# A helical minibinder against an SCP domain-containing protein

The binder covers a mixed surface on an SCP domain-containing protein from Thermaceae. A nonpolar patch built around a tryptophan and a phenylalanine is bordered by arginines. Beside it lie a pair of histidines and a loop with exposed backbone groups.

Target sequence: MVLGFSAAMAQPTVQLESQVLSLINEARASGVACRGGGGGVPLPPLRYDATLAQAARGHALNMGRYGFMSHYFQGVGPRVRVARAGYGYLRMSEIIFKGRSSDPARAVRWWLRSPPHCRAIMNPYYTEFGAGLSRVGNAWAVVLAQPH

Starting binder sequence: NLSKKEIKKRIKEAKKGVKEVAKAFKKQGVNTSEVEKYAKMFLENVEKGPISIDGANYDIMEFFLFLAFLAEEDGVDAKKVEEIYSLILKKFM

A model of the two together, with the target as the first chain:
Amino acid sequence: MVLGFSAAMAQPTVQLESQVLSLINEARASGVACRGGGGGVPLPPLRYDATLAQAARGHALNMGRYGFMSHYFQGVGPRVRVARAGYGYLRMSEIIFKGRSSDPARAVRWWLRSPPHCRAIMNPYYTEFGAGLSRVGNAWAVVLAQPH
Amino acid sequence: NLSKKEIKKRIKEAKKGVKEVAKAFKKQGVNTSEVEKYAKMFLENVEKGPISIDGANYDIMEFFLFLAFLAEEDGVDAKKVEEIYSLILKKFM
């Protein structure tokens, strides 16, 4: 079926982004303990937010396209990107990963083994998140936030 | 909110931290040249104004933590990797 090819090709990035978000919520539900402290208590799932996902995807695409791994692009950080996307927040964190593949499990394993990233995932103040993946360059960004 | 004097002091501390962490990786046979290059770039950008010293420290920390993650996947002794993780956090967190 010709339509079957189109549908299959349209889904892989969104499905990988959804898997990263599900794995983050699995870690929260499990009460993952973080190296050096933090976590250790089960938390409610974060809810997907399309505006946070838009900001995350924009940065992931830049990291993949220009071949870098940083929270900053041309002097602009995640707080400015999220505000420019129109999302109002009390608190937020951005976590990033650039790997040899776009494997969601590897990105989450990295973040959970890294103390500051683990504490961002296991932050009880956050209620919303969004993810972005660039298949070019295998770059991930996730933004976690407490909205106004 | 930081004075230019305090920013310069913290840049010097960060540069020292980069050298100490790089030395620990090199003892384990891990190449640090690329991370040291990016760390230098980030710290230069703090002096020129677009990036805060806290942002630069966080980015440097992320690069080194990621290098430690890769080193463990590549077979560097887990106890030595854990020592390097602790050092990175001490210097940049």

The 93-residue binder meets this surface mainly through helix 3, with support from helices 2 and 4 and its loops. All structures and binding effects here are predicted by computer rather than measured. Each variant is made from the running best, which at first is the starting binder.

## The nonpolar patch and its border

Against the running best, Phe66Val is predicted to make a poorer binder. Phe66, on helix 3, rests against target Phe97 and Trp110. The variant has no reliable docked structure, so the contacts of valine are unknown. It is probably too short to cover this patch, and its β-branching suits a helix poorly. Phe66 stays.

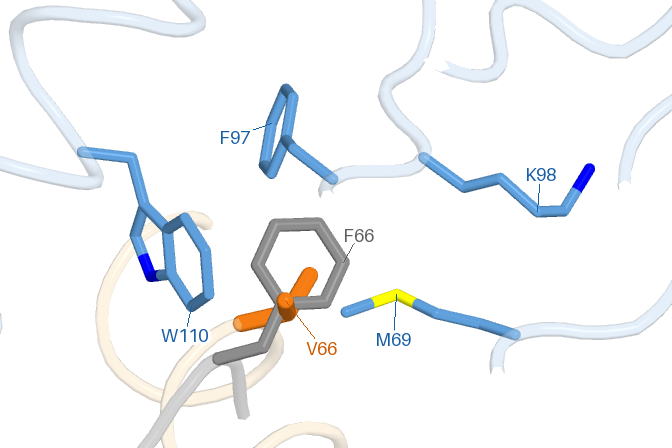
Phe66Val, with the old side chain in gray, the new one in orange, and target Met69, Phe97, Lys98 and Trp110 in blue. Dashes in these pictures mark polar contacts in a single prediction; a bond that most other predictions lack is treated as absent in the text.

If Glu72Leu is made, the binder is expected to bind worse. Glu72, further along helix 3, forms a salt bridge with target Arg113. The variant cannot be placed with confidence, but leucine has no charge to offer an arginine, which is the likely cost. The swap is dropped.

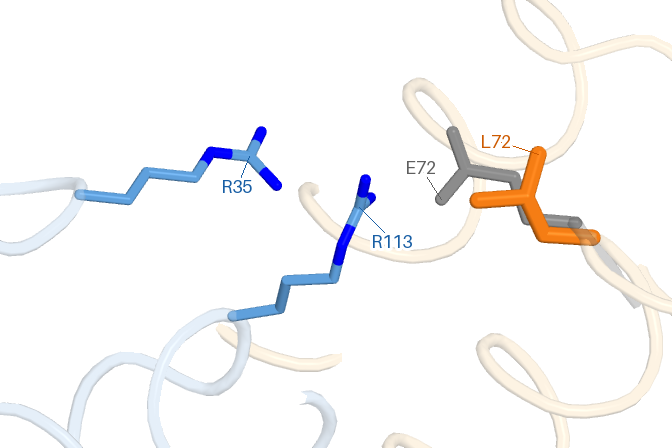
Glu72Leu beside target Arg35 and Arg113.

Given Glu72Gln and Asp74Tyr, the variant is expected to fall short of the running best. Both swaps remove an acid from helix 3: Glu72 pairs with target Arg113, while Asp74 only grazes target Arg100. No dependable new contacts are available. Losing negative charge beside arginines is a plausible cause, though the swaps cannot be judged separately. Neither is kept.

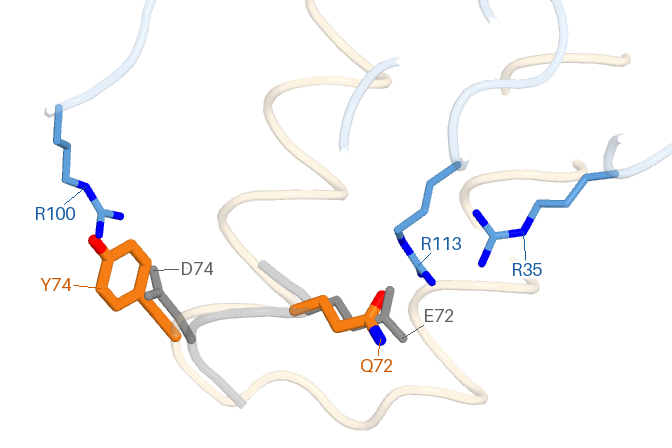
Glu72Gln and Asp74Tyr, laid onto the earlier design's pose, with target Arg35, Arg100 and Arg113.

With Gly55Ile and Leu65Ile, both on helix 3, predicted binding weakens. Gly55 lies just within reach of target Tyr72, and Leu65 sits against target Trp110 and Pro116. How the variant docks is uncertain. Isoleucine might crowd the target loop at position 55, or its earlier branch might fit the patch less well at position 65. The running best stands.

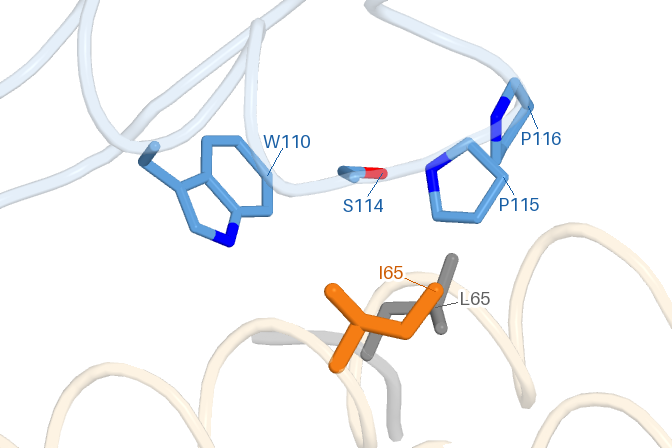
Leu65Ile with target Trp110, Ser114, Pro115 and Pro116.

## The arginine rim and the exposed loop

For the Leu70Asp variant, the computed verdict is inconsequential. Leu70, on helix 3, hardly reaches target Arg106, whereas aspartate forms salt bridges with target Arg100 and Arg106. These contacts do not explain why the result is about level. Exposed ion pairs may repay little more than the cost of displacing water. Leu70 stays.

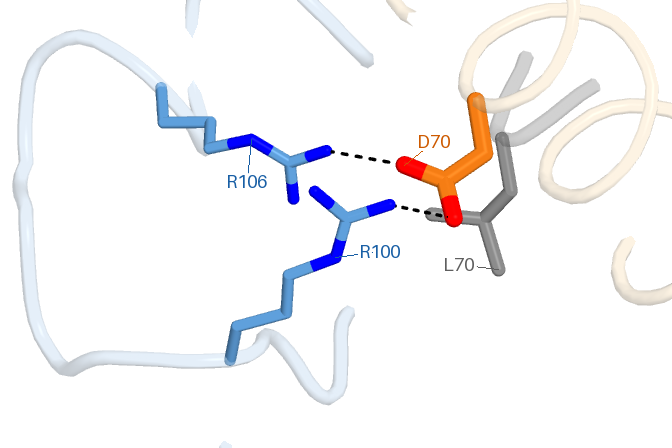
Leu70Asp with target Arg100 and Arg106.

Predicted affinity after Phe63Asn and Leu70Glu: greatly improved. On helix 3, Phe63 lies against target Met69, and asparagine instead makes a hydrogen bond to that residue's backbone. Glu70 runs along target Arg100 and forms salt bridges with it and with target Arg106. Elsewhere, binder Ile51 gains contact with target Gly75, and binder Phe66 with target Lys98 and Gly99.

A small amide suits exposed backbone, and glutamate's extra length may let it meet the arginines more comfortably than aspartate does. Either swap, or both, could account for the gain. The pair is carried forward in the new running best.

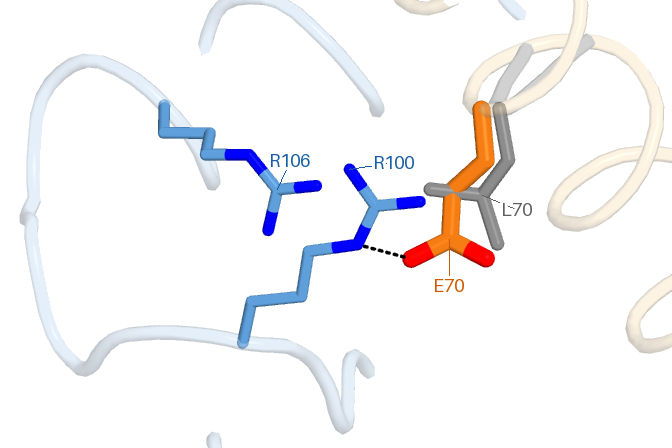
Leu70Glu with target Arg100 and Arg106.

## The histidines and their neighbours

Against the running best, Gly55Tyr and Glu62Phe are predicted to leave a far poorer binder. Tyr55 adds packing and a hydrogen bond to target Tyr72. Glu62, in the middle of helix 3, hydrogen-bonds to target His71 and His117. Phenylalanine still touches these histidines, along with target Pro116, but cannot supply those bonds.

Binder Phe42 also loses target Ser70, and binder Ile51 loses target Tyr72 and Gly75. The histidines probably need a polar partner, and the added bulk may displace neighbouring contacts. Both swaps are dropped.

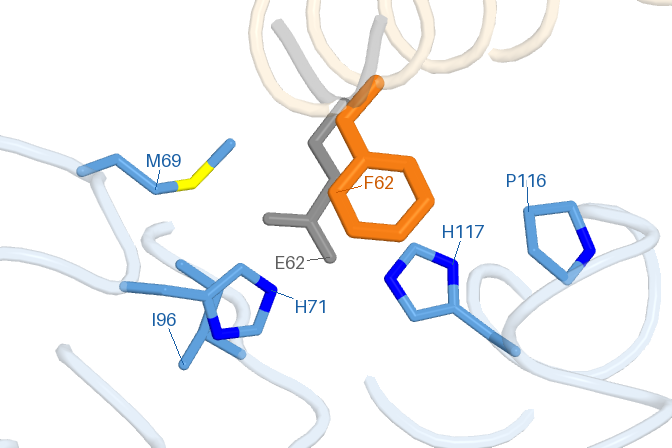
Glu62Phe among target Met69, His71, Ile96, Pro116 and His117.

If Asp59Gln and Phe69Ile are made on helix 3, the binder is predicted to bind much worse. Asp59 hydrogen-bonds to target Ser70 and to the backbone of target His71, while binder Phe69 leans on target Arg106 and Trp110. The variant gives no trustworthy pose. Glutamine may be too long for the loop's hydrogen bonds, and isoleucine lacks the flat face of a ring. Neither is kept.

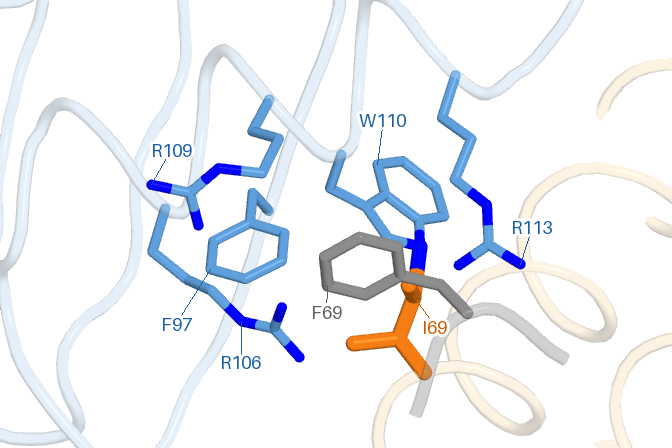
Phe69Ile with target Phe97, Arg106, Arg109, Trp110 and Arg113.

## The tryptophan and its flanking arginines

Given Phe69Gln and Glu82Lys, the variant is expected to fall far short of the running best. The first swap removes the ring that meets target Arg106 and Trp110. The second reverses a charge on helix 4, where Glu82 pairs with target Arg35 and Arg113. The new binding geometry is unresolved, but lost packing and repulsion between lysine and arginine are both plausible. The running best is unchanged.

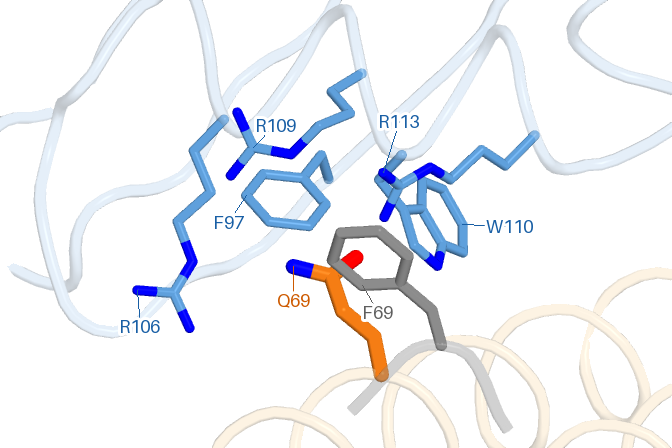
Phe69Gln facing target Phe97, Arg106, Arg109, Trp110 and Arg113.

With Phe66Leu, modelled binding improves. Leucine keeps the contacts with target Phe97 and Trp110, gives up target Lys98 and Gly99, and reaches target Met69. The backbone of binder Leu65 gains a hydrogen bond to target Trp110, while that leucine loses contact with target Pro116. Binder Glu73 trades its salt bridge to target Arg109 for one to target Arg100.

Taken with the valine result, this suggests that position 66 needs nonpolar reach, but does not need a ring. Leu66 joins the running best.

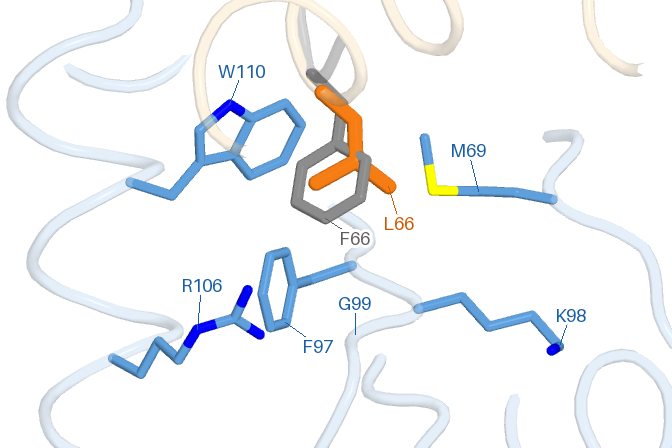
Phe66Leu among target Met69, Phe97, Lys98, Gly99 and Trp110.

For the variant with Glu73Asp and Glu82Ser, the computed verdict is strongly detrimental. On helix 3, Glu73 pairs with target Arg100 and Arg106, whereas the shorter aspartate pairs with target Arg106 and Arg109. Ser82 makes no lasting contact, so its position no longer holds target Arg35 and Arg113.

Binder Phe69 picks up target Arg109, but the backbone bond from binder Leu65 to target Trp110 disappears. The missing acid on helix 4 is a likely contributor, though it is not tested alone. Both swaps are dropped.

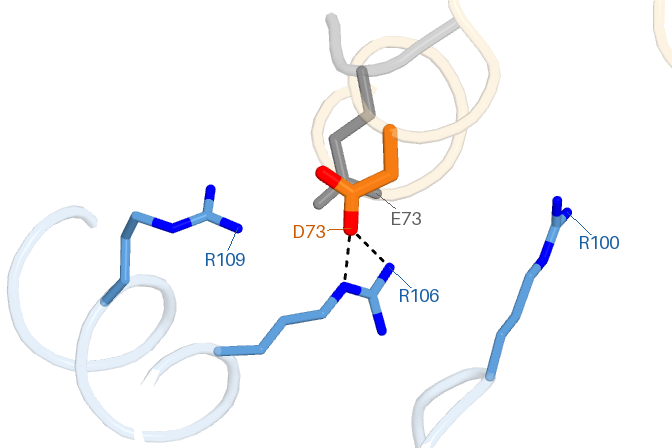
Glu73Asp with target Arg100, Arg106 and Arg109.

Predicted affinity after Phe69Trp and Glu82Leu: sharply reduced. Tryptophan keeps target Arg106 and Trp110 and spreads onto target Arg109 and Arg113. Leu82 gives up the salt bridges to target Arg35 and Arg113 and finds no stable partner.

The whole binder shifts. Its Glu70 gains contacts with target Gly99, Arg100 and Arg106, while its Tyr38, Phe42 and Ile51 lose target Gly67, Ser70 and Tyr72, respectively. The larger ring, the lost charge or both may draw the binder away from that loop. Neither swap is kept.

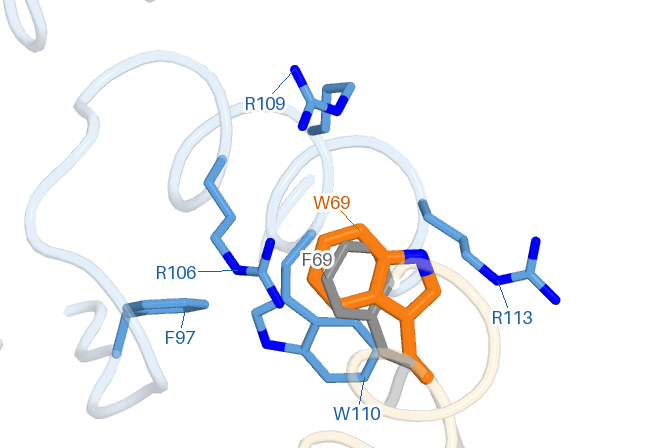
Phe69Trp with target Phe97, Arg106, Arg109, Trp110 and Arg113.

Against the running best, Leu66Glu and Phe69Tyr are predicted to give a much poorer binder. Leu66 sits among target Met69, Phe97 and Trp110, and binder Phe69 shares that tryptophan. No convincing complex emerges for the variant. Burying a carboxylate in the nonpolar patch is probably costly, and the tyrosine hydroxyl may add a penalty of its own. The running best stands.

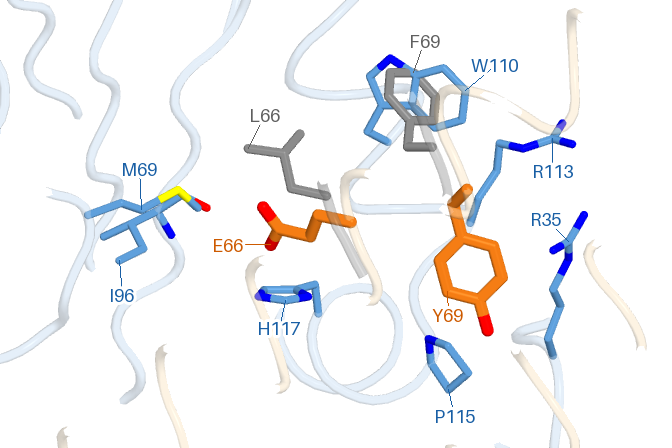
Leu66Glu and Phe69Tyr with target residues including Met69, Ile96, Trp110 and Arg113.

## Along the exposed loop

If Tyr38Gln and Pro50Leu are made, the binder is expected to bind better. On helix 2, glutamine preserves tyrosine's hydrogen bond to the backbone of target Gly67 and adds packing against target Phe68. In a binder loop, Pro50 rests on target Gly75, which leucine only brushes. Binder Glu82 loses its salt bridge to target Arg113.

These mixed changes do not fully explain the gain. A closer fit at position 38 or a more flexible binder loop could contribute. Both swaps enter the running best.

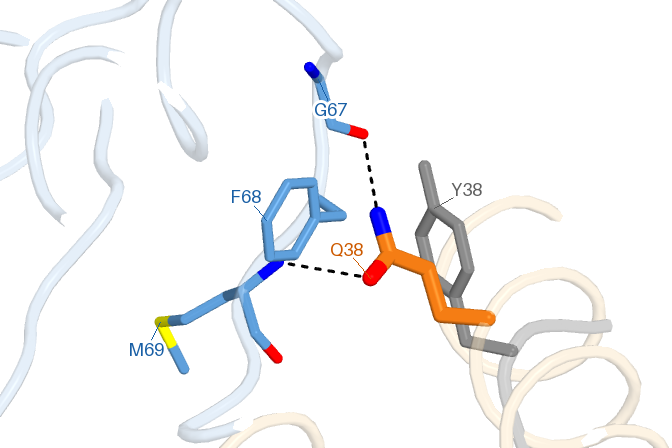
Tyr38Gln beside target Gly67, Phe68 and Met69.

Given Asn63Trp and Glu70Gln, the variant is expected to bind far less well than the running best. Trp63 still hydrogen-bonds to the backbone of target Met69 but lacks asparagine's packing there. Gln70 loses the salt bridge to target Arg100 and only skims it and target Arg106.

Binder Gln38 leaves target Gly67 and Phe68, and binder Leu65 replaces binder Tyr58 against target Pro116. Bulk at the loop and lost charge at the rim may both matter. The swaps are dropped.

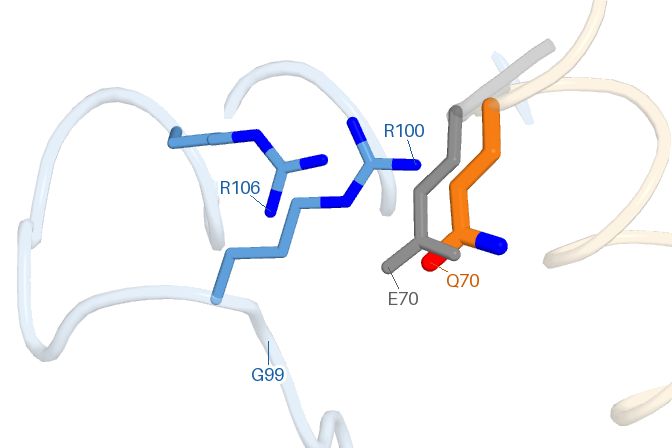
Glu70Gln with target Gly99, Arg100 and Arg106.

With Asp59His and Asn63Leu, predicted binding weakens greatly. His59 keeps the hydrogen bonds to target Ser70 and the His71 backbone, and adds packing against target His71 and Tyr72. Leu63 has no polar group for the backbone of target Met69 and makes no consistent contact.

Binder Gln38 again leaves target Gly67 and Phe68, and binder Met93 loses target Pro116. The result fits a preference for a small polar residue at position 63, although His59 also removes a negative charge. Neither swap is kept.

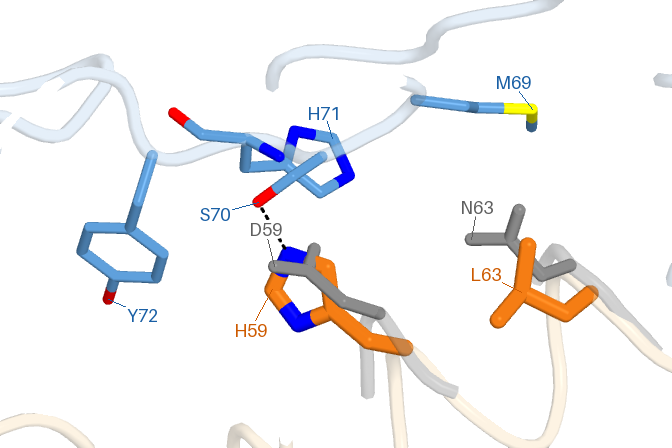
Asp59His and Asn63Leu along target Met69, Ser70, His71 and Tyr72.

## The whole interface

The best design overall carries Tyr38Gln, Pro50Leu, Phe63Asn, Phe66Leu and Leu70Glu, and is predicted to bind far better than the start. Its interface is modelled with confidence.

Final binder sequence: NLSKKEIKKRIKEAKKGVKEVAKAFKKQGVNTSEVEKQAKMFLENVEKGLISIDGANYDIMENFLLLAFEAEEDGVDAKKVEEIYSLILKKFM

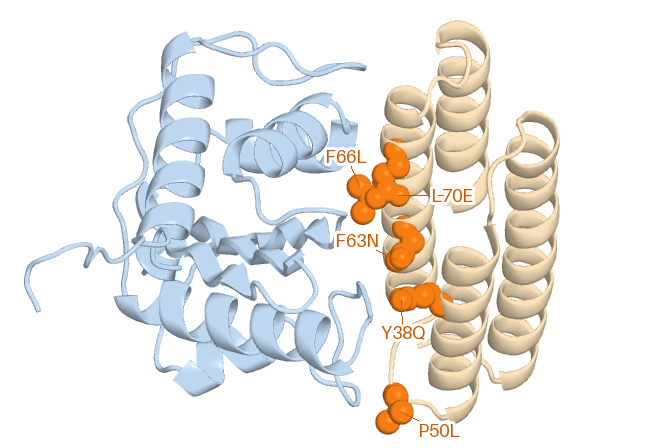
The final complex, with the target in pale blue, the binder in pale orange, and side chains that differ from the start as orange spheres.

The predictions favor a helix 3 that matches each part of the surface in turn. Over the patch around target Phe97 and Trp110, leucine at binder position 66 does better than phenylalanine, which does better than valine. Phenylalanine remains the choice at binder position 69, although its replacements are all tested alongside other swaps.

At the arginine rim, the predictions favor acids. Binder Glu70, Glu73 and Asp74 gather around target Arg100, and Glu73 also reaches target Arg106. Binder Glu72 pairs with target Arg113, and binder Glu82 with target Arg35. Position 72 has the most direct support, while the level result for Asp70 shows that an added salt bridge need not help.

Along the loop and histidines, they favor compact hydrogen-bonding side chains. Binder Asp59 serves target Ser70 and His71, and binder Glu62 serves target His71 and His117. Binder Asn63 and Gln38 meet the backbone of target Met69 and Gly67, respectively.

Judging mostly from paired swaps, the predictions argue against removing or reversing the rim-facing acids, placing a charge at position 66, and putting bulky nonpolar side chains at positions 62 and 63.